Interviewer: The target is a bacterial ATP-binding protein.

Target sequence: MSTIIEDLLKHSGPLAVMMCGVAGSGKTTFAQQLEKEGFTRLSIDEEIWAVHGRFGIDYREEEYEKFKEEAETKLQKQLEELIRNRKSVVIDFSFWQRARRNTYKQLIEEAGGEWKLIYLKVHPDELRKRLKIRSKRFDANAAFPITEEILSAFLKGFEVPSDEGEIVIET

Starting minibinder sequence: MSAVEQAFRRYREVAAKNPNLVLLMASIARKLVAIEKNPNPSEEQKAEIEKLVKQFADLMYDNGPEEIEAVEAFVGAEQQ

The predicted pose of the binder on its target:
């Protein structure tokens, strides 16, 4: 990880870093390290918070998808502006879908920028440990464990980068 | 402190750090628990379960193990 960050910092000219990885992979920690080194970090949840406040207090669930779309649209414009101003940026999004990764690569390239896709790879067995998957209730009366159905949907839905120019970091 | 009280306290601490995503996950988990209390769900309810499972799984990509664990424990304790 430190060697990859050093290489990213040595990049000639501004760079758009795209984070990719499952929960527990260390995406935000990696992105925050780049932010400490001068990258602007883009985060949809932080944008929603800044504009609309807190879920369940200042807005409701049915508004969340709309606000997420508005925030992403705004952040895409900000990303383009950052690139045109020759600023480095780390896109701290959940890039688990190939189509979304392709959209951002194209957006970055059209703005005249370069991108790097950082895939934080976690071995399936280690991922299961980090998510603390409990096949049993944590007490006799608990009603909601992370079910195998939820885990299966989570693992199946992640579109692992392959032949996308990804830089793989095994964690 | 009881396991339930610990779960509520932990949930509030974690939610304060990442409120939008954690609270949204908890909302979806509550809906899942409510439907799963029906041992014989209709086809409409089965479709809603599938949708909610996907929504929860999608949010797990944006949360770490701490947030996921807190939501699981809180919603589980809430059903007591």
């Amino acid at each position: 990880m430190s060697t990859i960050i050093e290489d990213l910092l040595k990049h000639s000219g501004p760079l758009a870093v795209m984070m990719c990885g499952v929960a527990g992979s260390g995406k935000t920690t990696f992105a925050q390290q780049l932010e400490k080194e001068g990258f602007t970090r883009l985060s949809i949840d932080e944008e929603i918070w800044a504009v609309h406040g807190r879920f369940g207090i200042d807005y409701r669930e049915e508004e969340y998808e709309k606000f997420k779309e508005e925030a992403e649209t705004k952040l895409q414009k900000q990303l383009e502006e950052l690139i045109r101003n020759r600023k480095s940026v780390v896109i701290d999004f959940s890039f688990w879908q190939r189509a979304r990764r392709n959209t951002y690569k194209q957006l970055i390239e059209e703005a005249g920028g370069e991108w790097k896709l950082i895939y934080l790879k976690v071995h399936p067995d280690e991922l299961r440990k980090r998510l603390k998957i409990r096949s049993k209730r944590f007490d006799a009366n608990a009603a909601f464990p992370i079910t195998e159905e939820i885990l299966s949907a989570f693992l199946k839905g992640f579109e692992v980068p392959s032949d996308e120019g990804e830089i793989v970091i095994e964690t | 402190m009881s396991a339930v009280e610990q779960a509520f306290r932990r949930y509030r601490e974690v939610a304060a750090k990442n409120p939008n995503l954690v609270l949204l996950m908890a909302s979806i988990a509550r809906k899942l628990v409510a439907i799963e209390k029906n041992p014989n769900p209709s086809e409409e309810q089965k479709a809603e379960i599938e949708k909610l499972v996907k929504q929860f799984a999608d949010l797990m990509y944006d949360n770490g193990p701490e947030e996921i664990e807190a939501v699981e424990a809180f919603v589980g304790a809430e059903q007591q």

Designer: All structures here are predicted, and the binding outcomes are computed from them rather than measured.

Interviewer: Are proline in place of the binder's Leu23 and glutamine in place of its Glu72 expected to increase affinity?

Designer: Yes, an increase is expected, and this becomes the running best. Pro23 rests against the target's Phe55, as leucine does. Gln72 stays against the target's Phe144 and Ile146 and adds a hydrogen bond to the Phe144 backbone. An amide can donate such a bond where glutamate cannot, which may help, though neither mutation is tested alone.

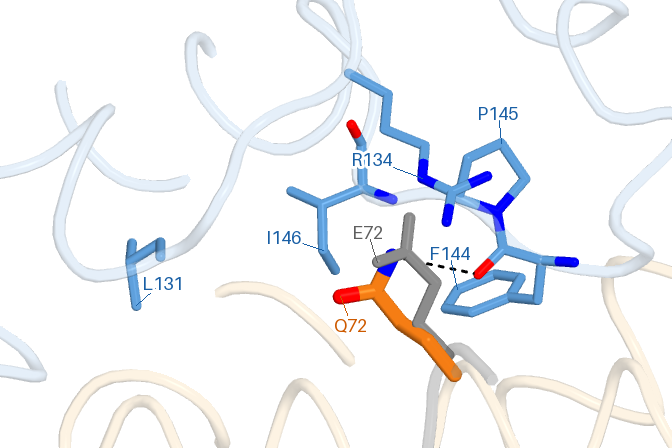
Glutamine in place of Glu72 near the target's Phe144 and Ile146, with the old side chain gray, the new one orange and target residues blue. Only one of the repeated predictions is pictured each time, with dashes for its possible hydrogen bonds; a bond that most other predictions lack is treated as absent in the text.

Interviewer: Is the binder worse than the running best with tyrosine in place of Leu32 and asparagine in place of Ala57?

Designer: Yes, it is predicted to bind far worse, so both are dropped. Leu32 lies against the target's Phe144, and Ala57 against its Ala153 and Phe154. Larger, more polar groups may fit these hydrophobic spots poorly, but the variant has no reliable placement to confirm that.

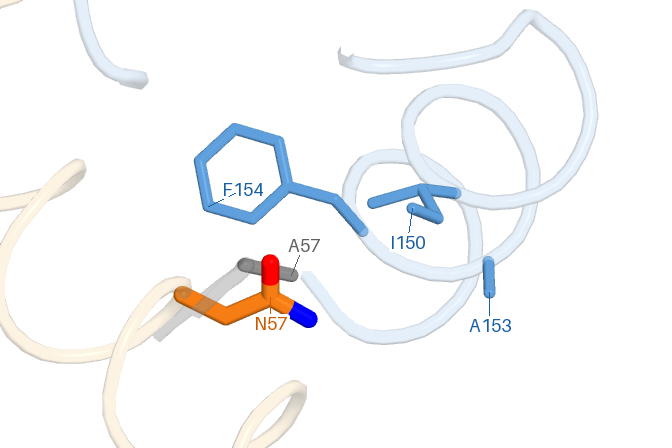
Asparagine in place of Ala57, with the target's Ile150, Ala153 and Phe154.

Interviewer: Does the binder lose affinity with glutamine in place of Asn20, leucine in place of Pro23 and arginine in place of Leu24?

Designer: Yes, a large loss is predicted, and the running best stands. Asn20 hydrogen-bonds to the target's Tyr59 and the backbone of its Gly53 and Phe55, a network that a longer amide might disturb. The variant's position is uncertain, however, and no single mutation can be blamed.

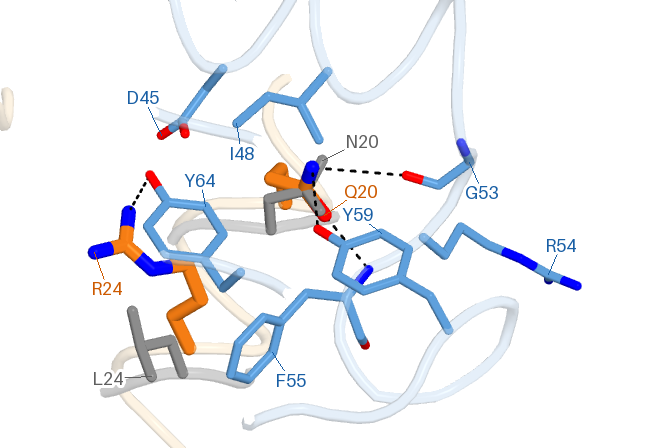
Glutamine in place of Asn20 and arginine in place of Leu24, with the target's Gly53, Phe55, Tyr59 and Tyr64.

Interviewer: Do glycine in place of Ala29, alanine in place of Lys31 and histidine in place of Gln72 bring stronger binding?

Designer: No, modelled binding weakens greatly, with no dependable pose, so none is kept. Ala29 and Gln72 both meet the target's Phe144, while Lys31 pairs with its Glu61. Alanine cannot make that salt bridge, and glycine may loosen the helix.

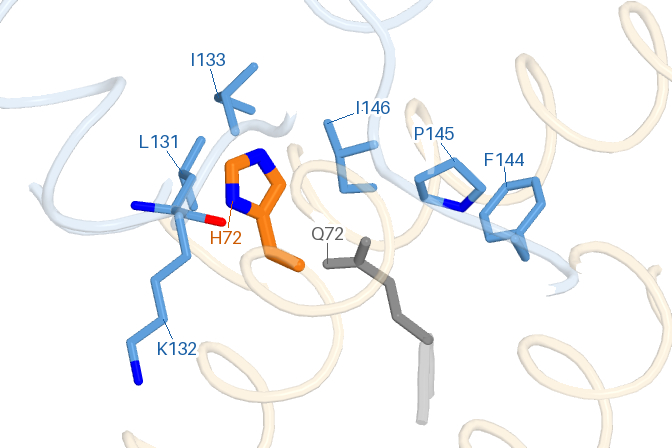
Histidine in place of Gln72, laid onto the earlier design's pose, with the target's Phe144, Pro145 and Ile146.

Interviewer: Does the binder retain less affinity with tyrosine in place of Val53, isoleucine in place of Met60 and serine in place of Asp62?

Designer: Yes, far less is predicted, and all are discarded. Val53 and Met60 cover target residues including Ile146, Ile150 and Phe154, and Asp62 hydrogen-bonds to the target's Ser94. The new shapes may spoil this fit, although how the variant sits is unclear.

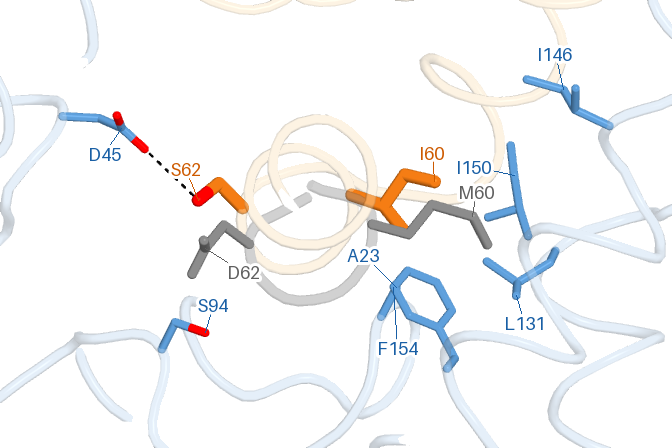
Isoleucine in place of Met60 and serine in place of Asp62, with the target's Ser94, Ile146 and Phe154.

Interviewer: Do tyrosine in place of Glu36, valine in place of Phe56 and phenylalanine in place of Met60 give the target a stronger partner?

Designer: No, a weaker one is predicted, so the running best stays. Phe56 spans the target's Phe144, Ile146 and Ile150, probably beyond valine's reach, and tyrosine cannot keep Glu36's salt bridge with the target's Arg137. The new contacts are too uncertain to read.

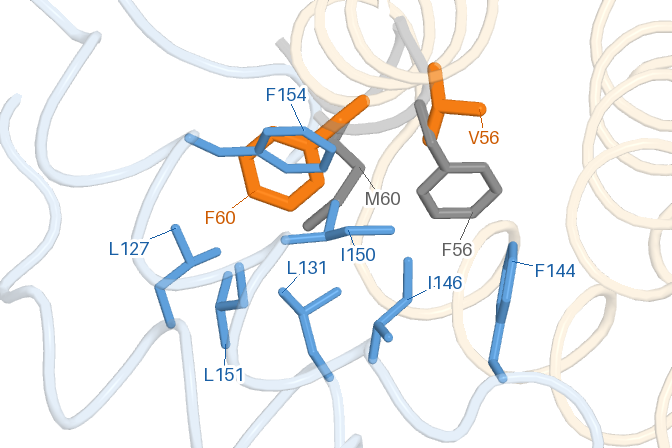
Phenylalanine in place of Met60 and valine in place of Phe56, with the target's Phe144, Ile146, Ile150 and Phe154.

Interviewer: Should affinity increase with arginine in place of Leu24, lysine in place of Ile49 and glutamate in place of Asp62?

Designer: Yes, a large increase is expected, and all three carry forward. Arg24 still lies against the target's Phe55 and Tyr64 and adds a salt bridge to its Glu65. Lys49 pairs with the target's Glu149, which isoleucine only grazes. Glu62 keeps the hydrogen bond to the target's Ser94 and reaches its Trp96. Together these gains may outweigh losses such as Lys31's salt bridge.

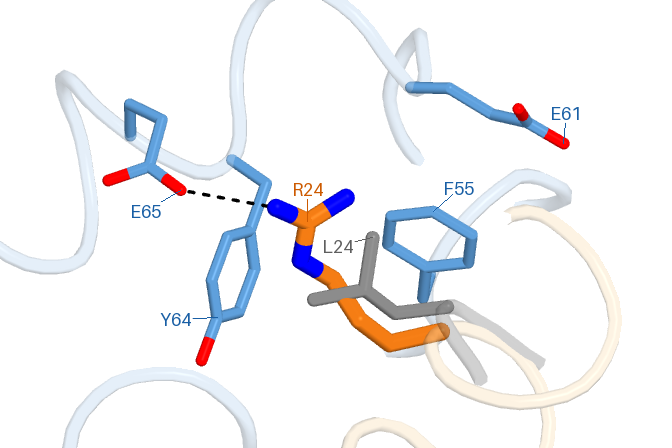
Arginine in place of Leu24, with the target's Phe55, Tyr64 and Glu65.

Interviewer: Is it a worse binder with glutamate in place of Leu21 and alanine in place of Phe56?

Designer: Yes, far worse in the prediction, so neither stays. Ala56 touches the target's Ile150 but no longer its Phe144 or Ile146, probably leaving a gap. Glu21 makes a backbone hydrogen bond to the target's Asp45, but also brings a negative charge toward that acid.

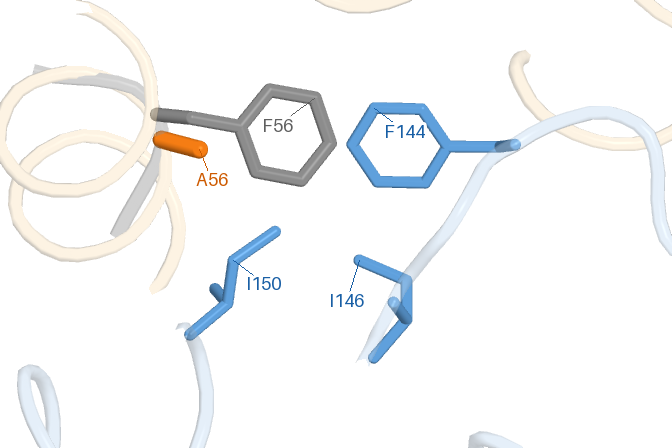
Alanine in place of Phe56, with the target's Phe144, Ile146 and Ile150.

Interviewer: Is affinity lost with valine in place of Arg24, leucine in place of Asn63 and aspartate in place of Glu69?

Designer: No, a gain is predicted, making this the running best. Val24 keeps contact with the target's Phe55 and Tyr64 without the salt bridge, suggesting that the charge is dispensable. Leu63 only brushes the target's Ala23 and Arg130, and Asp69 its Arg134. These contacts do not explain the gain.

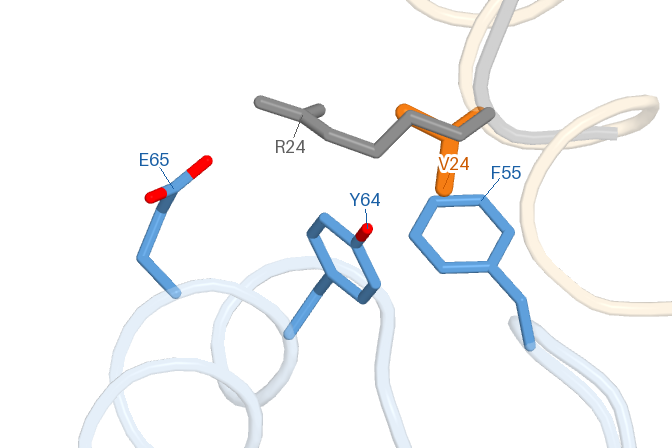
Valine in place of Arg24, with the target's Phe55, Tyr64 and Glu65.

Interviewer: Does binding strengthen with histidine in place of Leu21, tyrosine in place of Met60 and tryptophan in place of Pro65?

Designer: No, computed binding weakens sharply, and the variant is set aside. Tyr60 and Trp65 both gain contact with the target's Ala23, but the binder shifts, taking Leu32 off the target's Phe144 and Val53 off its Glu149. The bulky rings may win new contacts at the expense of existing ones.

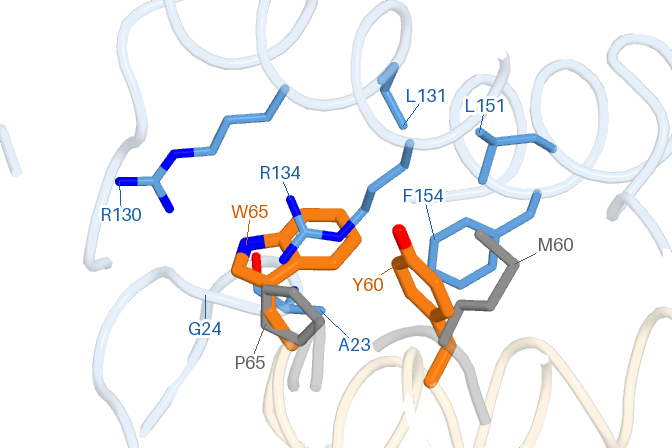
Tyrosine in place of Met60 and tryptophan in place of Pro65, with the target's Ala23, Arg134 and Phe154.

Interviewer: Is less affinity retained with glutamate in place of Asp58, methionine in place of Leu63 and phenylalanine in place of Pro65?

Designer: Yes, much less is expected, so none carries forward. Glu58 stays on the target's Trp96 and adds a salt bridge to its Arg100. Yet the binder moves, and Pro19 loses the target's Trp49, Arg54 and Phe55, which may cost more than the bridge provides.

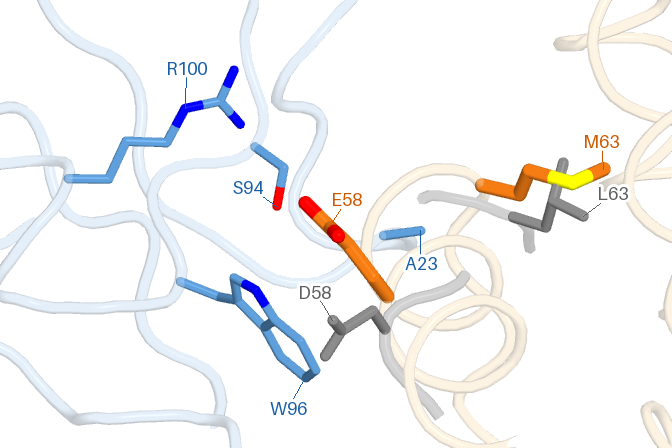
Glutamate in place of Asp58 and methionine in place of Leu63, with the target's Ala23, Trp96 and Arg100.

Interviewer: Do serine in place of Asn20, valine in place of Ala29 and glutamine in place of Ala73 make the binder a stronger partner?

Designer: No, it is modelled as a far weaker one and is dropped. Ser20 hydrogen-bonds to the target's Asp45 instead of its Gly53, Phe55 and Tyr59, and Pro19 loses its backbone bond to that Phe55. Releasing this loop plausibly outweighs Gln73's new contact with the target's Phe138.

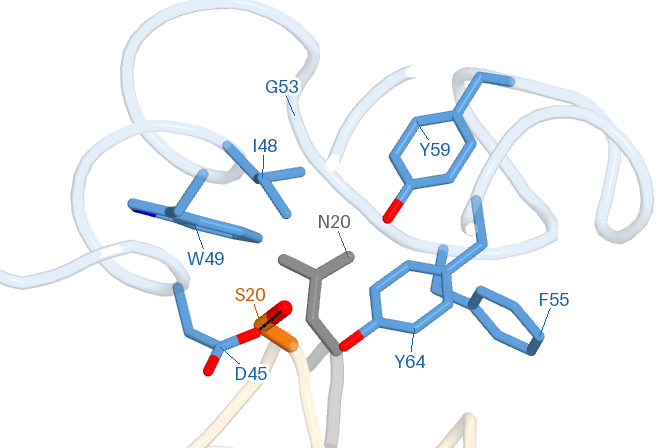
Serine in place of Asn20, with the target's Asp45, Gly53, Phe55 and Tyr59.

Interviewer: Are phenylalanine in place of Val24 and tryptophan in place of Tyr61 expected to raise affinity?

Designer: No, a large decrease is expected, leaving the running best unchanged. Phe24 meets the same target rings as valine. Trp61 remains among the target's Trp96, Phe154 and Phe158 but loses hydrogen bonds to the backbone of its Ala23 and Phe158. Tyrosine may suit this site by combining a ring with a well-placed hydroxyl.

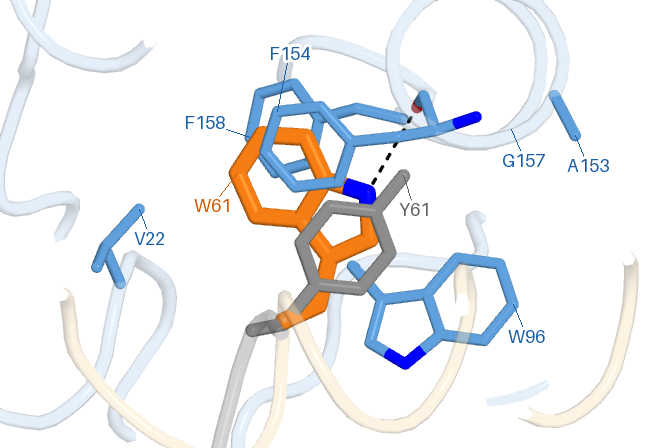
Tryptophan in place of Tyr61, with the target's Trp96, Phe154 and Phe158.

Interviewer: Is the binder worse with proline in place of Leu21, tyrosine in place of Leu32 and serine in place of Phe56?

Designer: Yes, predicted binding is far worse, and none is retained. Pro21 still meets the target's Asp45, but Tyr32 only skims its Phe144, and Ser56 loses both that ring and the target's Ile146. Thinner hydrophobic packing is a likely cause.

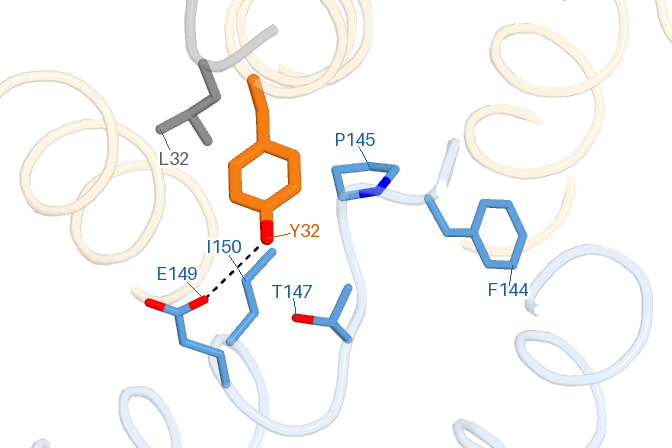
Tyrosine in place of Leu32, with the target's Phe144, Thr147 and Glu149.

Interviewer: Does the binder lose affinity with glutamine in place of Pro19, methionine in place of Val24 and tryptophan in place of Gln72?

Designer: Yes, a loss is computed, so the running best holds. Trp72 moves onto the target's Ile133 and Ile150, giving up the hydrogen bonds to its Phe144 backbone. Gln19 loses the target's Trp49, while Met24 keeps valine's partners. Either loss could contribute.

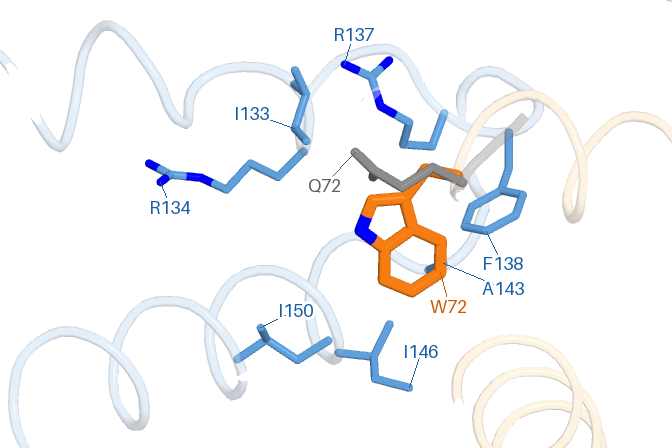
Tryptophan in place of Gln72, with the target's Ile133, Ile146 and Ile150.

Interviewer: Does stronger binding result from isoleucine in place of Lys49, leucine in place of Asp58 and serine in place of Ala77?

Designer: No, predicted binding weakens greatly, and these are discarded. Ile49 cannot form the salt bridge with the target's Glu149. Leu58 still touches the target's Trp96, but Glu62 no longer does. The missing charge pair may matter, though this trial does not isolate it.

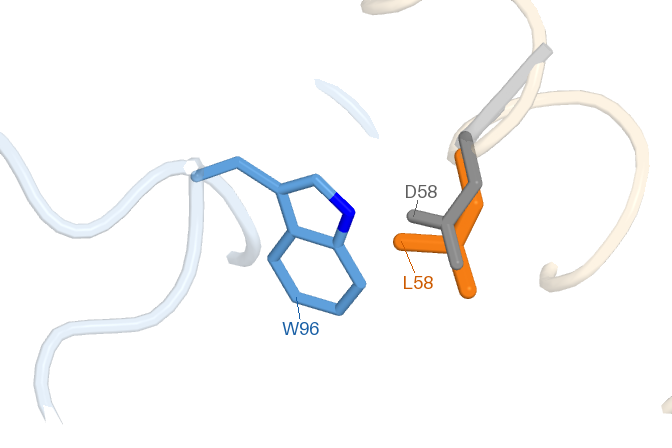
Leucine in place of Asp58, with the target's Trp96.

Interviewer: Does the binder retain less affinity with methionine in place of Val24 and tryptophan in place of Ala57?

Designer: Yes, far less is predicted, so neither is kept. Met24 preserves valine's contacts, while Trp57 keeps the target's Ala153 but loses its Phe154. The binder's Ala29 and Val33 also leave the target's Phe144, suggesting that the large ring disturbs nearby packing.

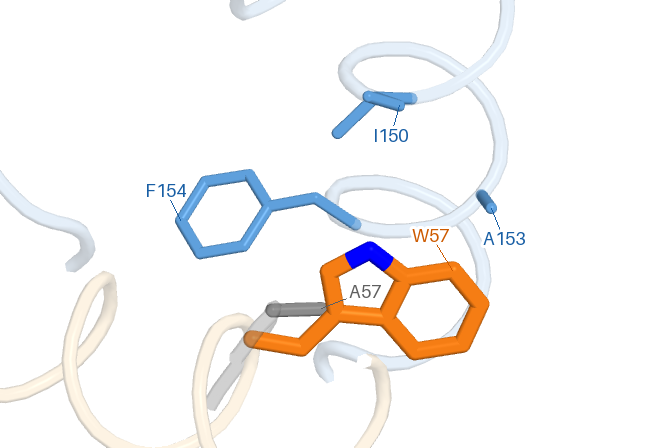
Tryptophan in place of Ala57, with the target's Ile150, Ala153 and Phe154.

Interviewer: Which design ranks best overall?

Designer: The one carrying Pro23, Val24, Lys49, Glu62, Leu63, Asp69 and Gln72. It is predicted to bind far better than the start, with a confidently modelled interface.

Its sequence: MSAVEQAFRRYREVAAKNPNLVPVMASIARKLVAIEKNPNPSEEQKAEKEKLVKQFADLMYELGPEEIDAVQAFVGAEQQ

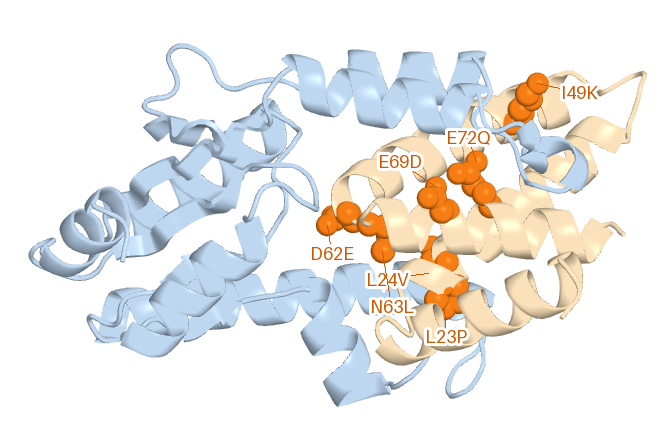
The whole final complex, with the target pale blue, the binder pale orange and side chains that differ from the start as orange spheres.

Interviewer: What does this target want from a binder?

Designer: The predictions favor hydrophobic cover for the target's Phe144, Ile146, Ile150 and Phe154, supplied by the binder's Leu32, Phe56, Met60 and a small Ala57. Tyr61 suits the aromatic site around the target's Trp96 and Phe158. Amides at binder positions 20 and 72 bond to the backbone of target loops, while Pro23 and Val24 rest on the target's Phe55. Lys49 complements the target's Glu149, and Glu62 reaches its Ser94 and Trp96.

Because the mutations come in groups, each preference is an inference. Within that limit, the predictions argue against shrinking the binder's Phe56, putting bulky rings at 57, 60 or 65, or trading away the hydrogen bonds of Asn20, Tyr61 and Gln72.